The site posed a mixed chemical problem: a binder had to cover exposed aromatic rings and a low patch of proline, glycine and alanine, while also accommodating the basic side chains around them. The target was a helix-turn-helix transcriptional regulator from Corynebacterium, possibly a single domain of it, and the starting design was a 63-residue minibinder.

Target: MQLHRALILETATDILREYGLADLTMRRLARQLGVAPGALYWHFSSKQALLGAIADTLIQGINHNEEDLETYCAALFTALCSLPSGAEITLAASASGTLEHDPSTHLSPAVWHYVLGAAMDHQAREEAAQRLGVDEPHNIDVIPGVRALLSTH

Starting design: PSPETREMARRLAPLGKIIRRRKAENGGSDSDELAKNPLTPEEEKEFDSLFDQIPDEVLDGIQ

Predicted structure:
Amino acid sequence: MQLHRALILETATDILREYGLADLTMRRLARQLGVAPGALYWHFSSKQALLGAIADTLIQGINHNEEDLETYCAALFTALCSLPSGAEITLAASASGTLEHDPSTHLSPAVWHYVLGAAMDHQAREEAAQRLGVDEPHNIDVIPGVRALLSTH
Amino acid sequence: PSPETREMARRLAPLGKIIRRRKAENGGSDSDELAKNPLTPEEEKEFDSLFDQIPDEVLDGIQ
């Protein structure tokens, strides 16, 4: 079987959706793909590189030239929350400088950190609810907070 | 980590550098034929052995 970058990313994303970030290890990924570890490391030199590529895929569909920052932040929040640990992974990739379209270059630090924090808080509550077998009561609406931050300069 | 784990990680790191060097020598190609054989059989055996013995927490933190 040919080992393609896209297949690795697809398999890693499936592990994230089904089992979570803690269960996404380079060992599990190599075993699930049925490949020698060296072949995996040929495509991704580290778990960090793999996660950075996942983050790029997660946010690539957003209009990164969007001038309405409320619209941009709503789309970003939705994208970050669309994959378990998506916000955490994307923050790490931004910090490592590996994102092709880094939201931190489009937003002020205050707004960027707010959207990240909102997404991370939402995902943490969602994960806790799943572990406990209960419903999560509400989604977070980022627009009021973004609007407030944009109004104060 | 234990002294044994640190020694295994120290032995693994050079093999990772070999993979990166051989990828660069092939123009950074993602060709499946090159990806199947990034290491010699001897290097692959050592990589796989170390990979199997190192705990995930340490392995996932290796650059």

All structures and outcomes came from computation, not from experiment. Each mutant was built on and compared with the template, the best design up to that point. Target residues are marked as such, and all others belong to the binder.

## Mutant 1: D48Y/F51Q

D48Y/F51Q was predicted to reduce binding greatly. In helix 3, F51 had rested against target M26, R27, P37 and Y41, while D48 grazed target P37. The mutant could not be placed reliably. Trading the ring for an amide may have weakened a nonpolar patch, but the changes were not separated.

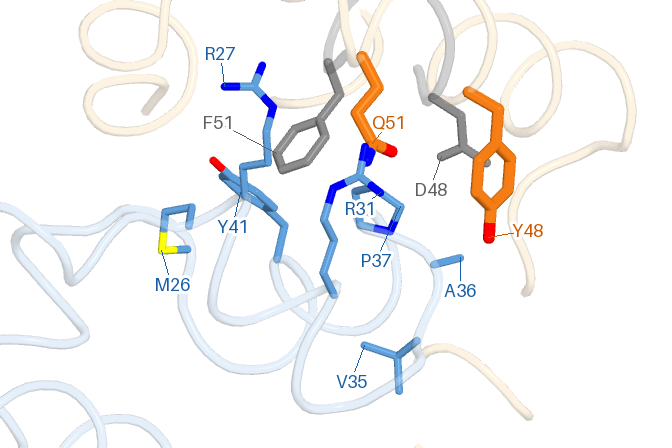
D48Y/F51Q laid onto the earlier pose near target R27, P37 and Y41, with old side chains gray, new ones orange and target residues blue. These views use one predicted model apiece and draw its polar contacts as dashes; only those that persist from model to model count as bonds in the text.

## Mutant 2: D30E

With D30E applied, predicted binding was enhanced. The loop aspartate had only brushed target R5, W42 and H43, whereas glutamate settled against target H43, presumably thanks to its extra methylene. D30E was carried into the template.

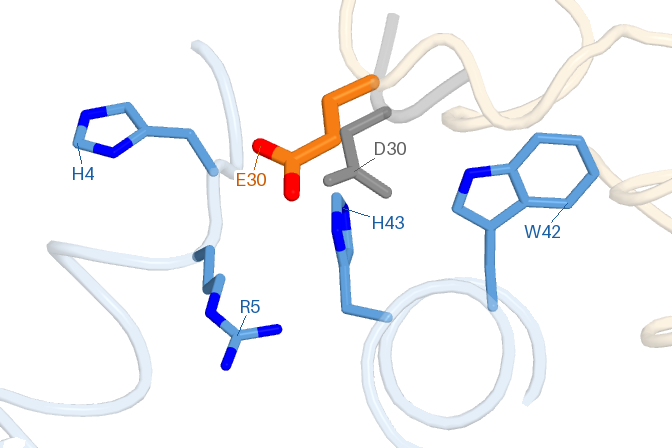
D30E with target H4, R5, W42 and H43.

## Mutant 3: K23I/E30D

For K23I/E30D, expected affinity decreased sharply, and no dependable pose emerged. K23 in helix 1 had lain against target W42 and hydrogen-bonded to its backbone, a bond the isoleucine side chain cannot make. E30D only restored the starting residue, so K23I was the likelier culprit.

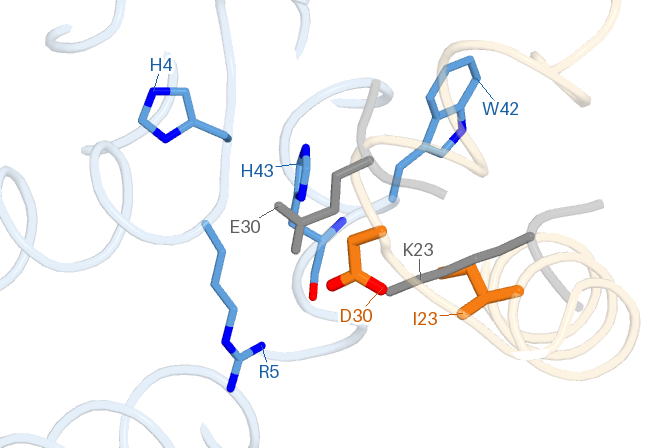
K23I/E30D with target H4, R5, W42 and H43.

## Mutant 4: P55H/Q63E

P55H/Q63E gave what was likely a far poorer binder than the template, with no trustworthy placement. P55, in the loop before helix 4, had skimmed target R27, and the terminal Q63 had hydrogen-bonded to target Q48. Losing proline's rigidity or the amide donor may have mattered, but these sparse contacts left the result unexplained.

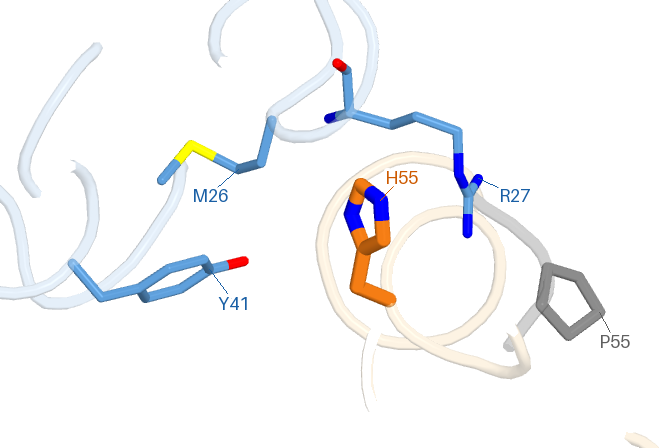
P55H laid onto the earlier pose near target M26, R27 and Y41.

## Mutant 5: K23E/A35G

For K23E/A35G, the predicted call was much weaker binding. K23 and A35 had both touched target W42, and the mutant found no convincing pose. Glutamate cannot donate lysine's hydrogen bond, while glycine removed a methyl group and may have loosened helix 2. Either could have been responsible.

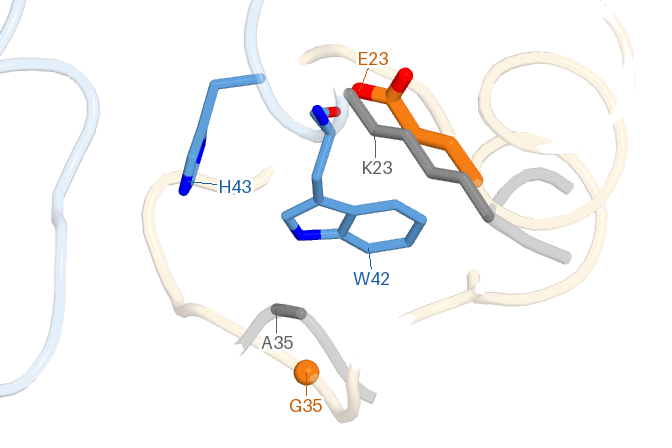
K23E/A35G with target W42 and H43.

## Mutant 6: K23H

With K23H alone, modelled binding was greatly reduced. Histidine still touched target W42 but lost the hydrogen bond to its backbone. Contact with the tryptophan was apparently insufficient without lysine's long reach and terminal amine.

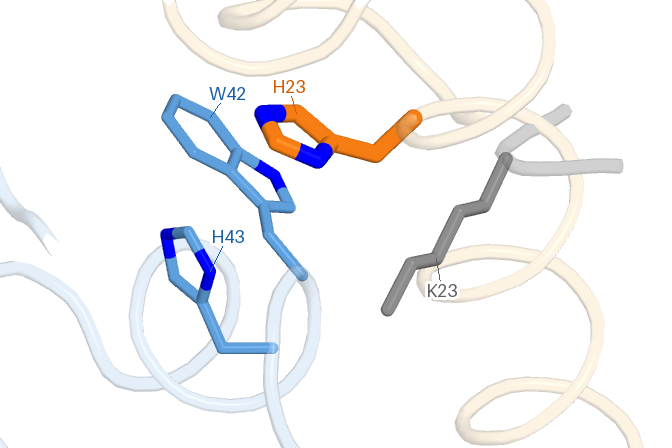
K23H with target W42 and H43.

## Mutant 7: P38V/I54L

After P38V/I54L, expected affinity increased. Both positions lay in loops. V38 kept proline's contacts with target G38 and W42 but left target A39, and L54 kept the backbone hydrogen bond to target R27. New hydrogen bonds joined the S29 backbone to target W42, E30 to target H43 and D32 to target H4, suggesting a subtle reseating. The credit could not be divided, and both changes entered the template.

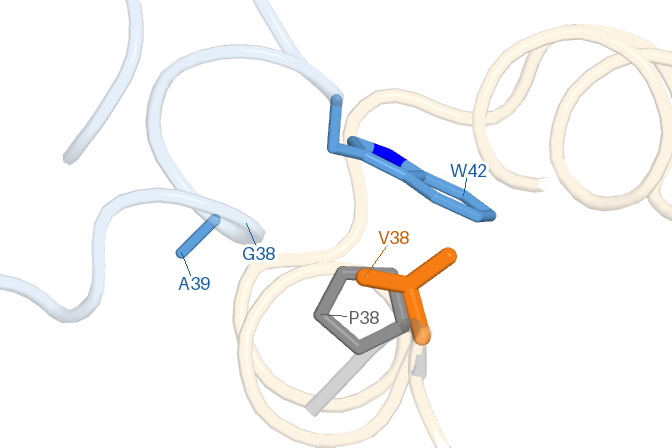
P38V with target G38, A39 and W42.

## Mutant 8: K23P

K23P made a binder predicted to be far poorer than the template. Proline lost lysine's hold on target W42 and made no lasting contact. E30 also let go of target R5 and H43, and D32 lost its hydrogen bond to target H4. Besides removing the amine, proline may have distorted helix 1.

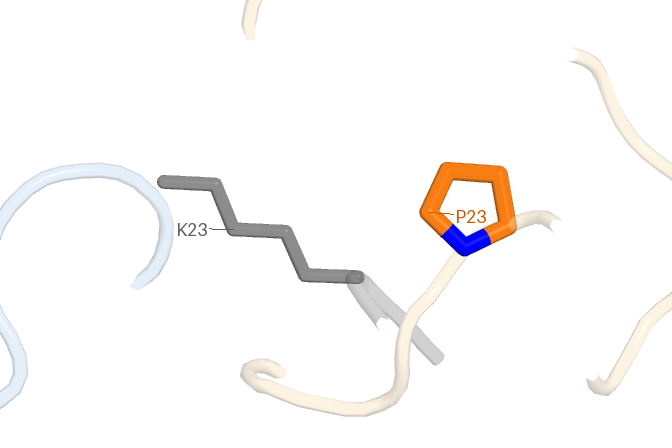
K23P, with the old binder laid onto the new pose and no target residue close enough to draw.

## Mutant 9: F51M

The prediction for F51M was a large loss of binding. F51 had covered target R27, A30, P37 and Y41, with a backbone hydrogen bond to target R27. Methionine lost that bond and touched only target G38 and Y41. L59 gained contacts while R20, S29 and E30 lost some, suggesting that the binder shifted without the flat ring.

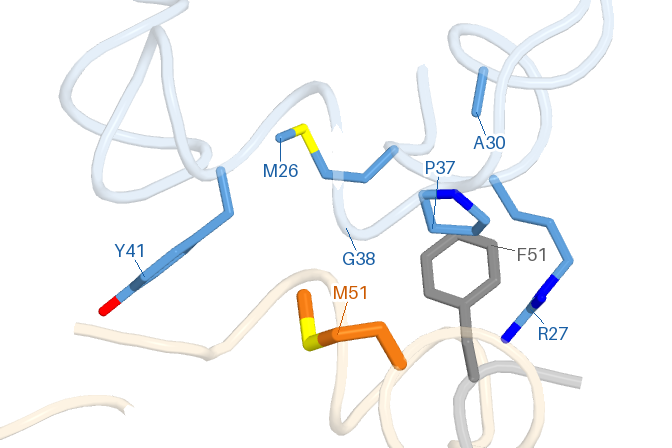
F51M with target R27, A30, P37, G38 and Y41.

## Mutant 10: I19V/F51Q

With I19V/F51Q applied, predicted binding was reduced. V19 in helix 1 still touched target Y41 and W42. Q51 kept the backbone bond to target R27, but its packing shrank to target P37 alone. That lost coverage was the likelier cause, though it was not isolated.

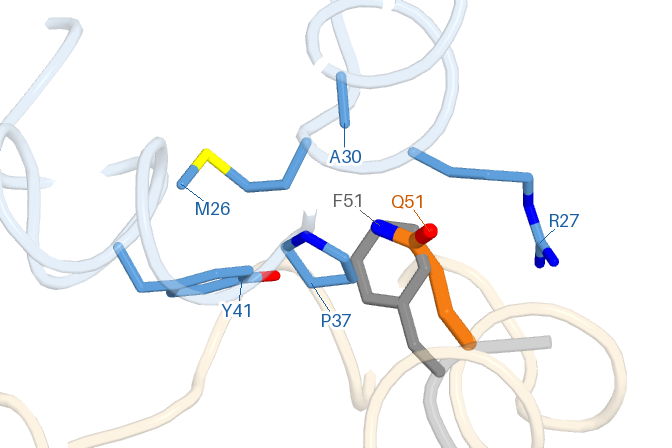
F51Q with target M26, R27, A30, P37 and Y41.

## Mutant 11: F51N

For F51N, computed affinity decreased. Like glutamine, asparagine preserved the backbone bond to target R27 and the contact with target P37, but gave up target A30 and Y41. D48 also slipped off target P37. The small amide probably could not fill the ring's space.

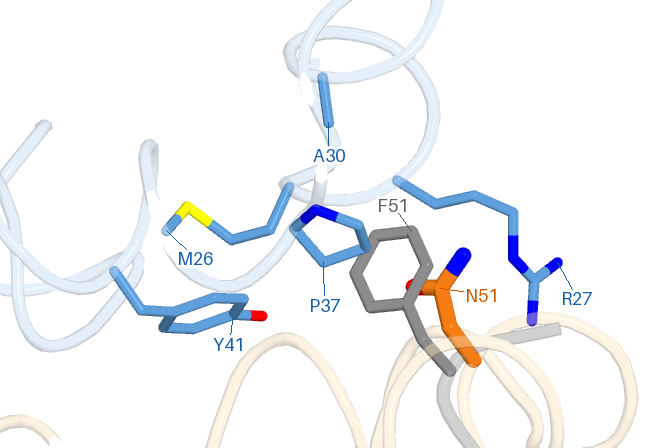
F51N with target M26, R27, A30, P37 and Y41.

## Mutant 12: F51L

F51L yielded what was likely a much poorer binder than the template, and no reliable pose. Hydrophobicity alone was apparently no substitute for the ring spanning target R27, A30, P37 and Y41. The contacts did not explain why leucine fared worse than asparagine.

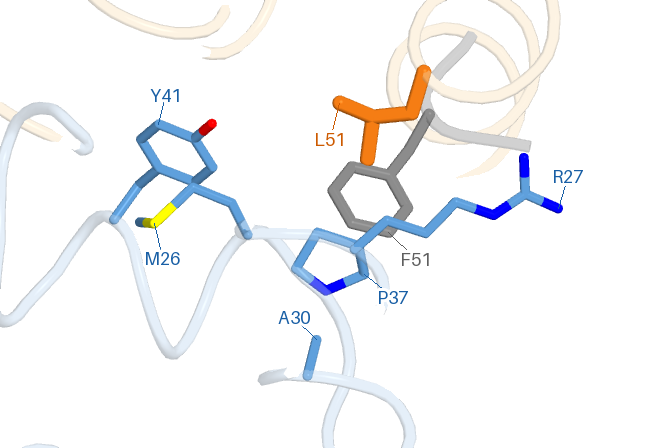
F51L with target M26, R27, A30, P37 and Y41.

## Mutant 13: D32E

For D32E, the predicted call was essentially unchanged binding. Glutamate in helix 2 stayed against target H4 but lost aspartate's hydrogen bonds to target H4 and H43, while E30 gained packing with target H43. Those bonds seemed dispensable or easily offset. The change was not kept.

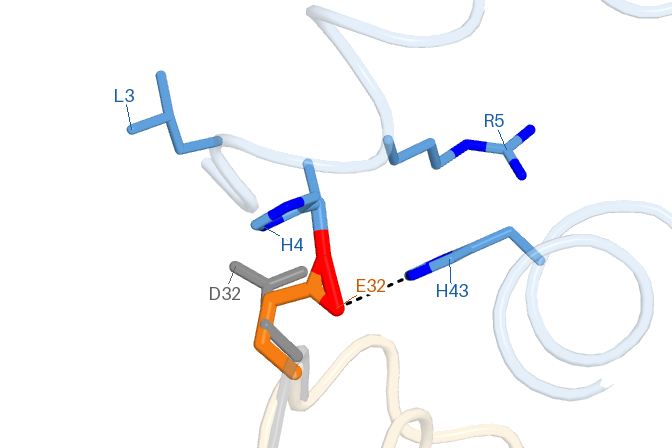
D32E with target L3, H4, R5 and H43.

## Mutant 14: S31E/F51N

With S31E/F51N applied, expected binding fell steeply. Loop position 31 only grazed target W42 before and after, and N51 again covered less than the ring. R20 left target S45, and D32 lost its bonds to target H4 and H43. Since F51N alone cost less, S31E probably added to the damage, perhaps by crowding negative charge between E30 and D32.

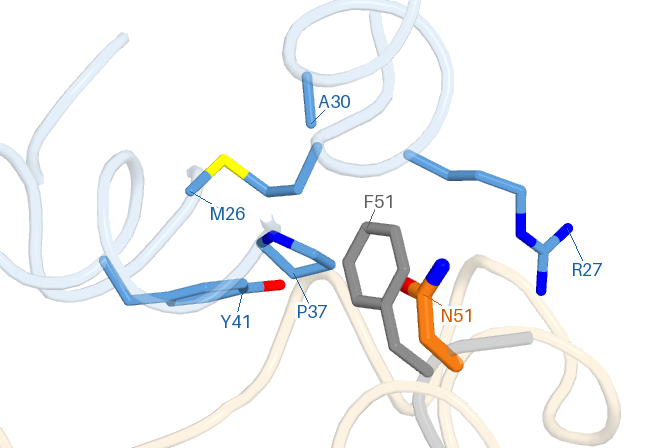
F51N with target M26, R27, A30, P37 and Y41.

## Mutant 15: A35L/L59K

After A35L/L59K, predicted affinity decreased greatly. A35 had nestled against target A39, W42 and H43, whereas leucine met target G38 and W42. In helix 4, L59 had touched target R27 and made a backbone bond to target Y41, but lysine merely brushed target M26. Crowding at 35 or positive charge near the target's arginine could each have contributed.

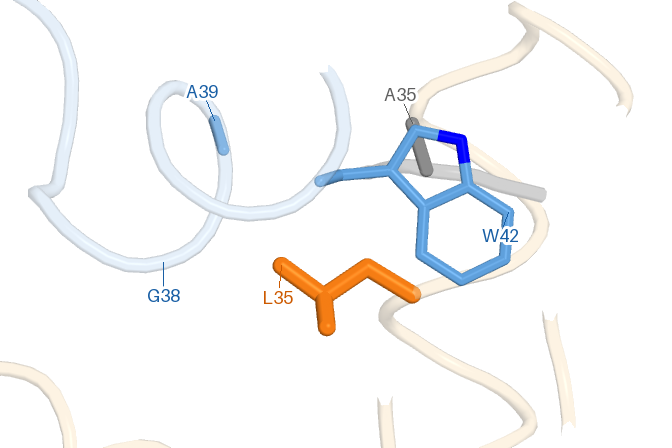
A35L with target G38, A39 and W42, the old binder laid onto the new pose.

## Mutant 16: G16L

G16L produced what was likely a better binder than the template. Glycine had made no lasting contact, whereas leucine reached from helix 1 to target Y41. R20 gained a hydrogen bond to the target S45 backbone and the D52 backbone gained one to target R27, although L59 and D60 lost some contact. Leucine plausibly covered exposed aromatic surface and steadied the helix. G16L joined the template.

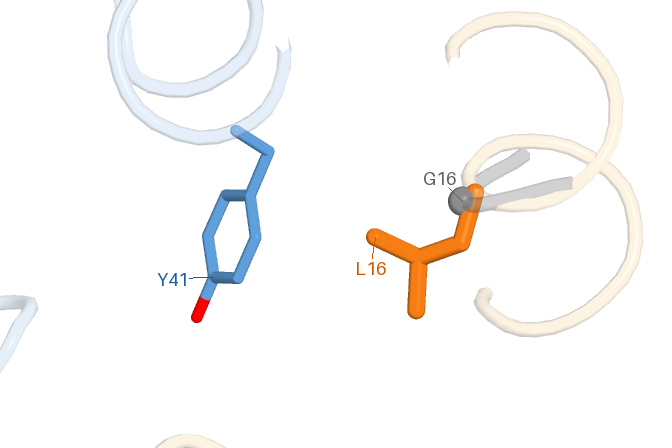
G16L with target Y41.

## Mutant 17: D48N/L59V

D48N/L59V was predicted to leave binding about the same. N48 loosened aspartate's contact with target P37, and V59 lost the backbone bond to target Y41, only skimming that residue and target R27. Both positions seemed to tolerate conservative changes, but neither change was kept.

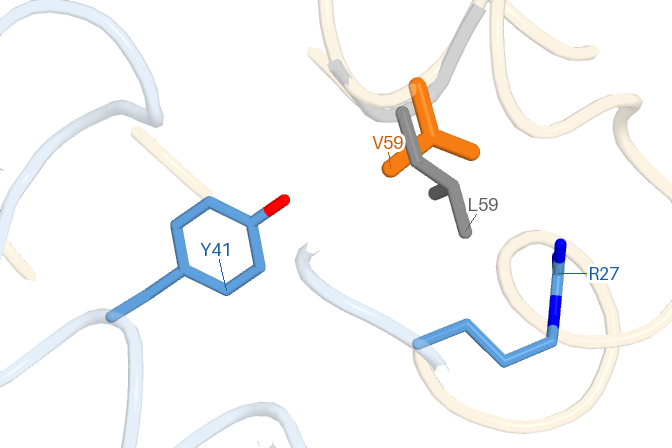
L59V with target R27 and Y41.

## Mutant 18: I19V/E30K

With I19V/E30K applied, modelled binding was roughly maintained. V19 kept target W42 but lost target G38 and Y41. K30 made no stable contact, giving up glutamate's salt bridge to target R5 and hydrogen bond to target H43. The contacts did not explain why these losses cost so little. The template stayed as it was.

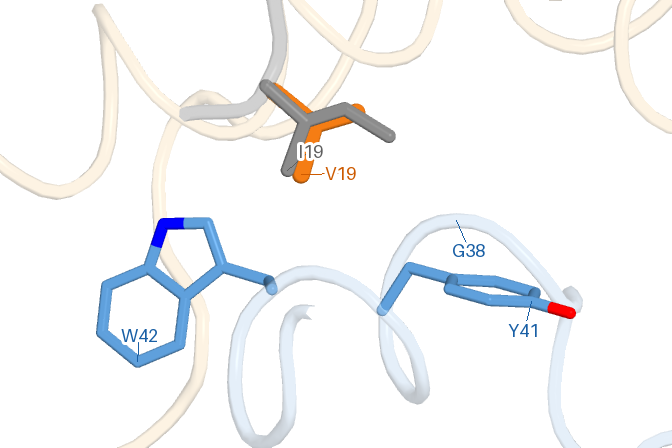
I19V with target G38, Y41 and W42.

## The resulting design

The best design was mutant 16, carrying G16L/D30E/P38V/I54L. It was predicted to bind far better than the starting design, with a confidently modelled interface.

Final design: PSPETREMARRLAPLLKIIRRRKAENGGSESDELAKNVLTPEEEKEFDSLFDQLPDEVLDGIQ

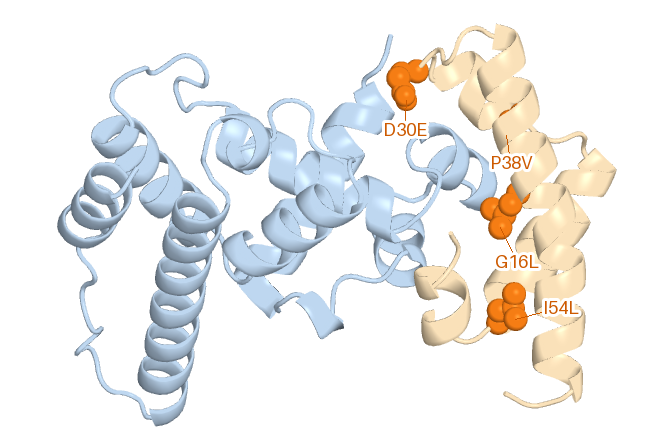
The final complex, with the target pale blue, the binder pale orange and side chains differing from the start as orange spheres.

## What the target wanted

The predictions favored a long hydrogen-bond donor, lysine, at binder position 23, reaching past the ring of target W42 to its backbone. They also favored phenylalanine at 51, spread across target R27, A30, P37 and Y41. Every replacement tried at either position, alone or paired, lowered predicted binding.

Around these anchors, the models favored nonpolar cover for target Y41 and W42, including leucine at 16, and preferred V38 with L54 as a pair. A small residue at 35 looked prudent, though it was never changed alone. Glutamate beat aspartate at 30, yet its charge appeared dispensable in a later template. Conservative changes at 19, 32, 48 and 59 could be tolerated. D56 and D60 formed salt bridges with target R27 and K47, but went untested.

The predictions argued chiefly against losing the amine at 23 or the ring at 51, even for another hydrophobic residue. They also disfavored A35L/L59K, P55H/Q63E and, less directly, an added acid at 31.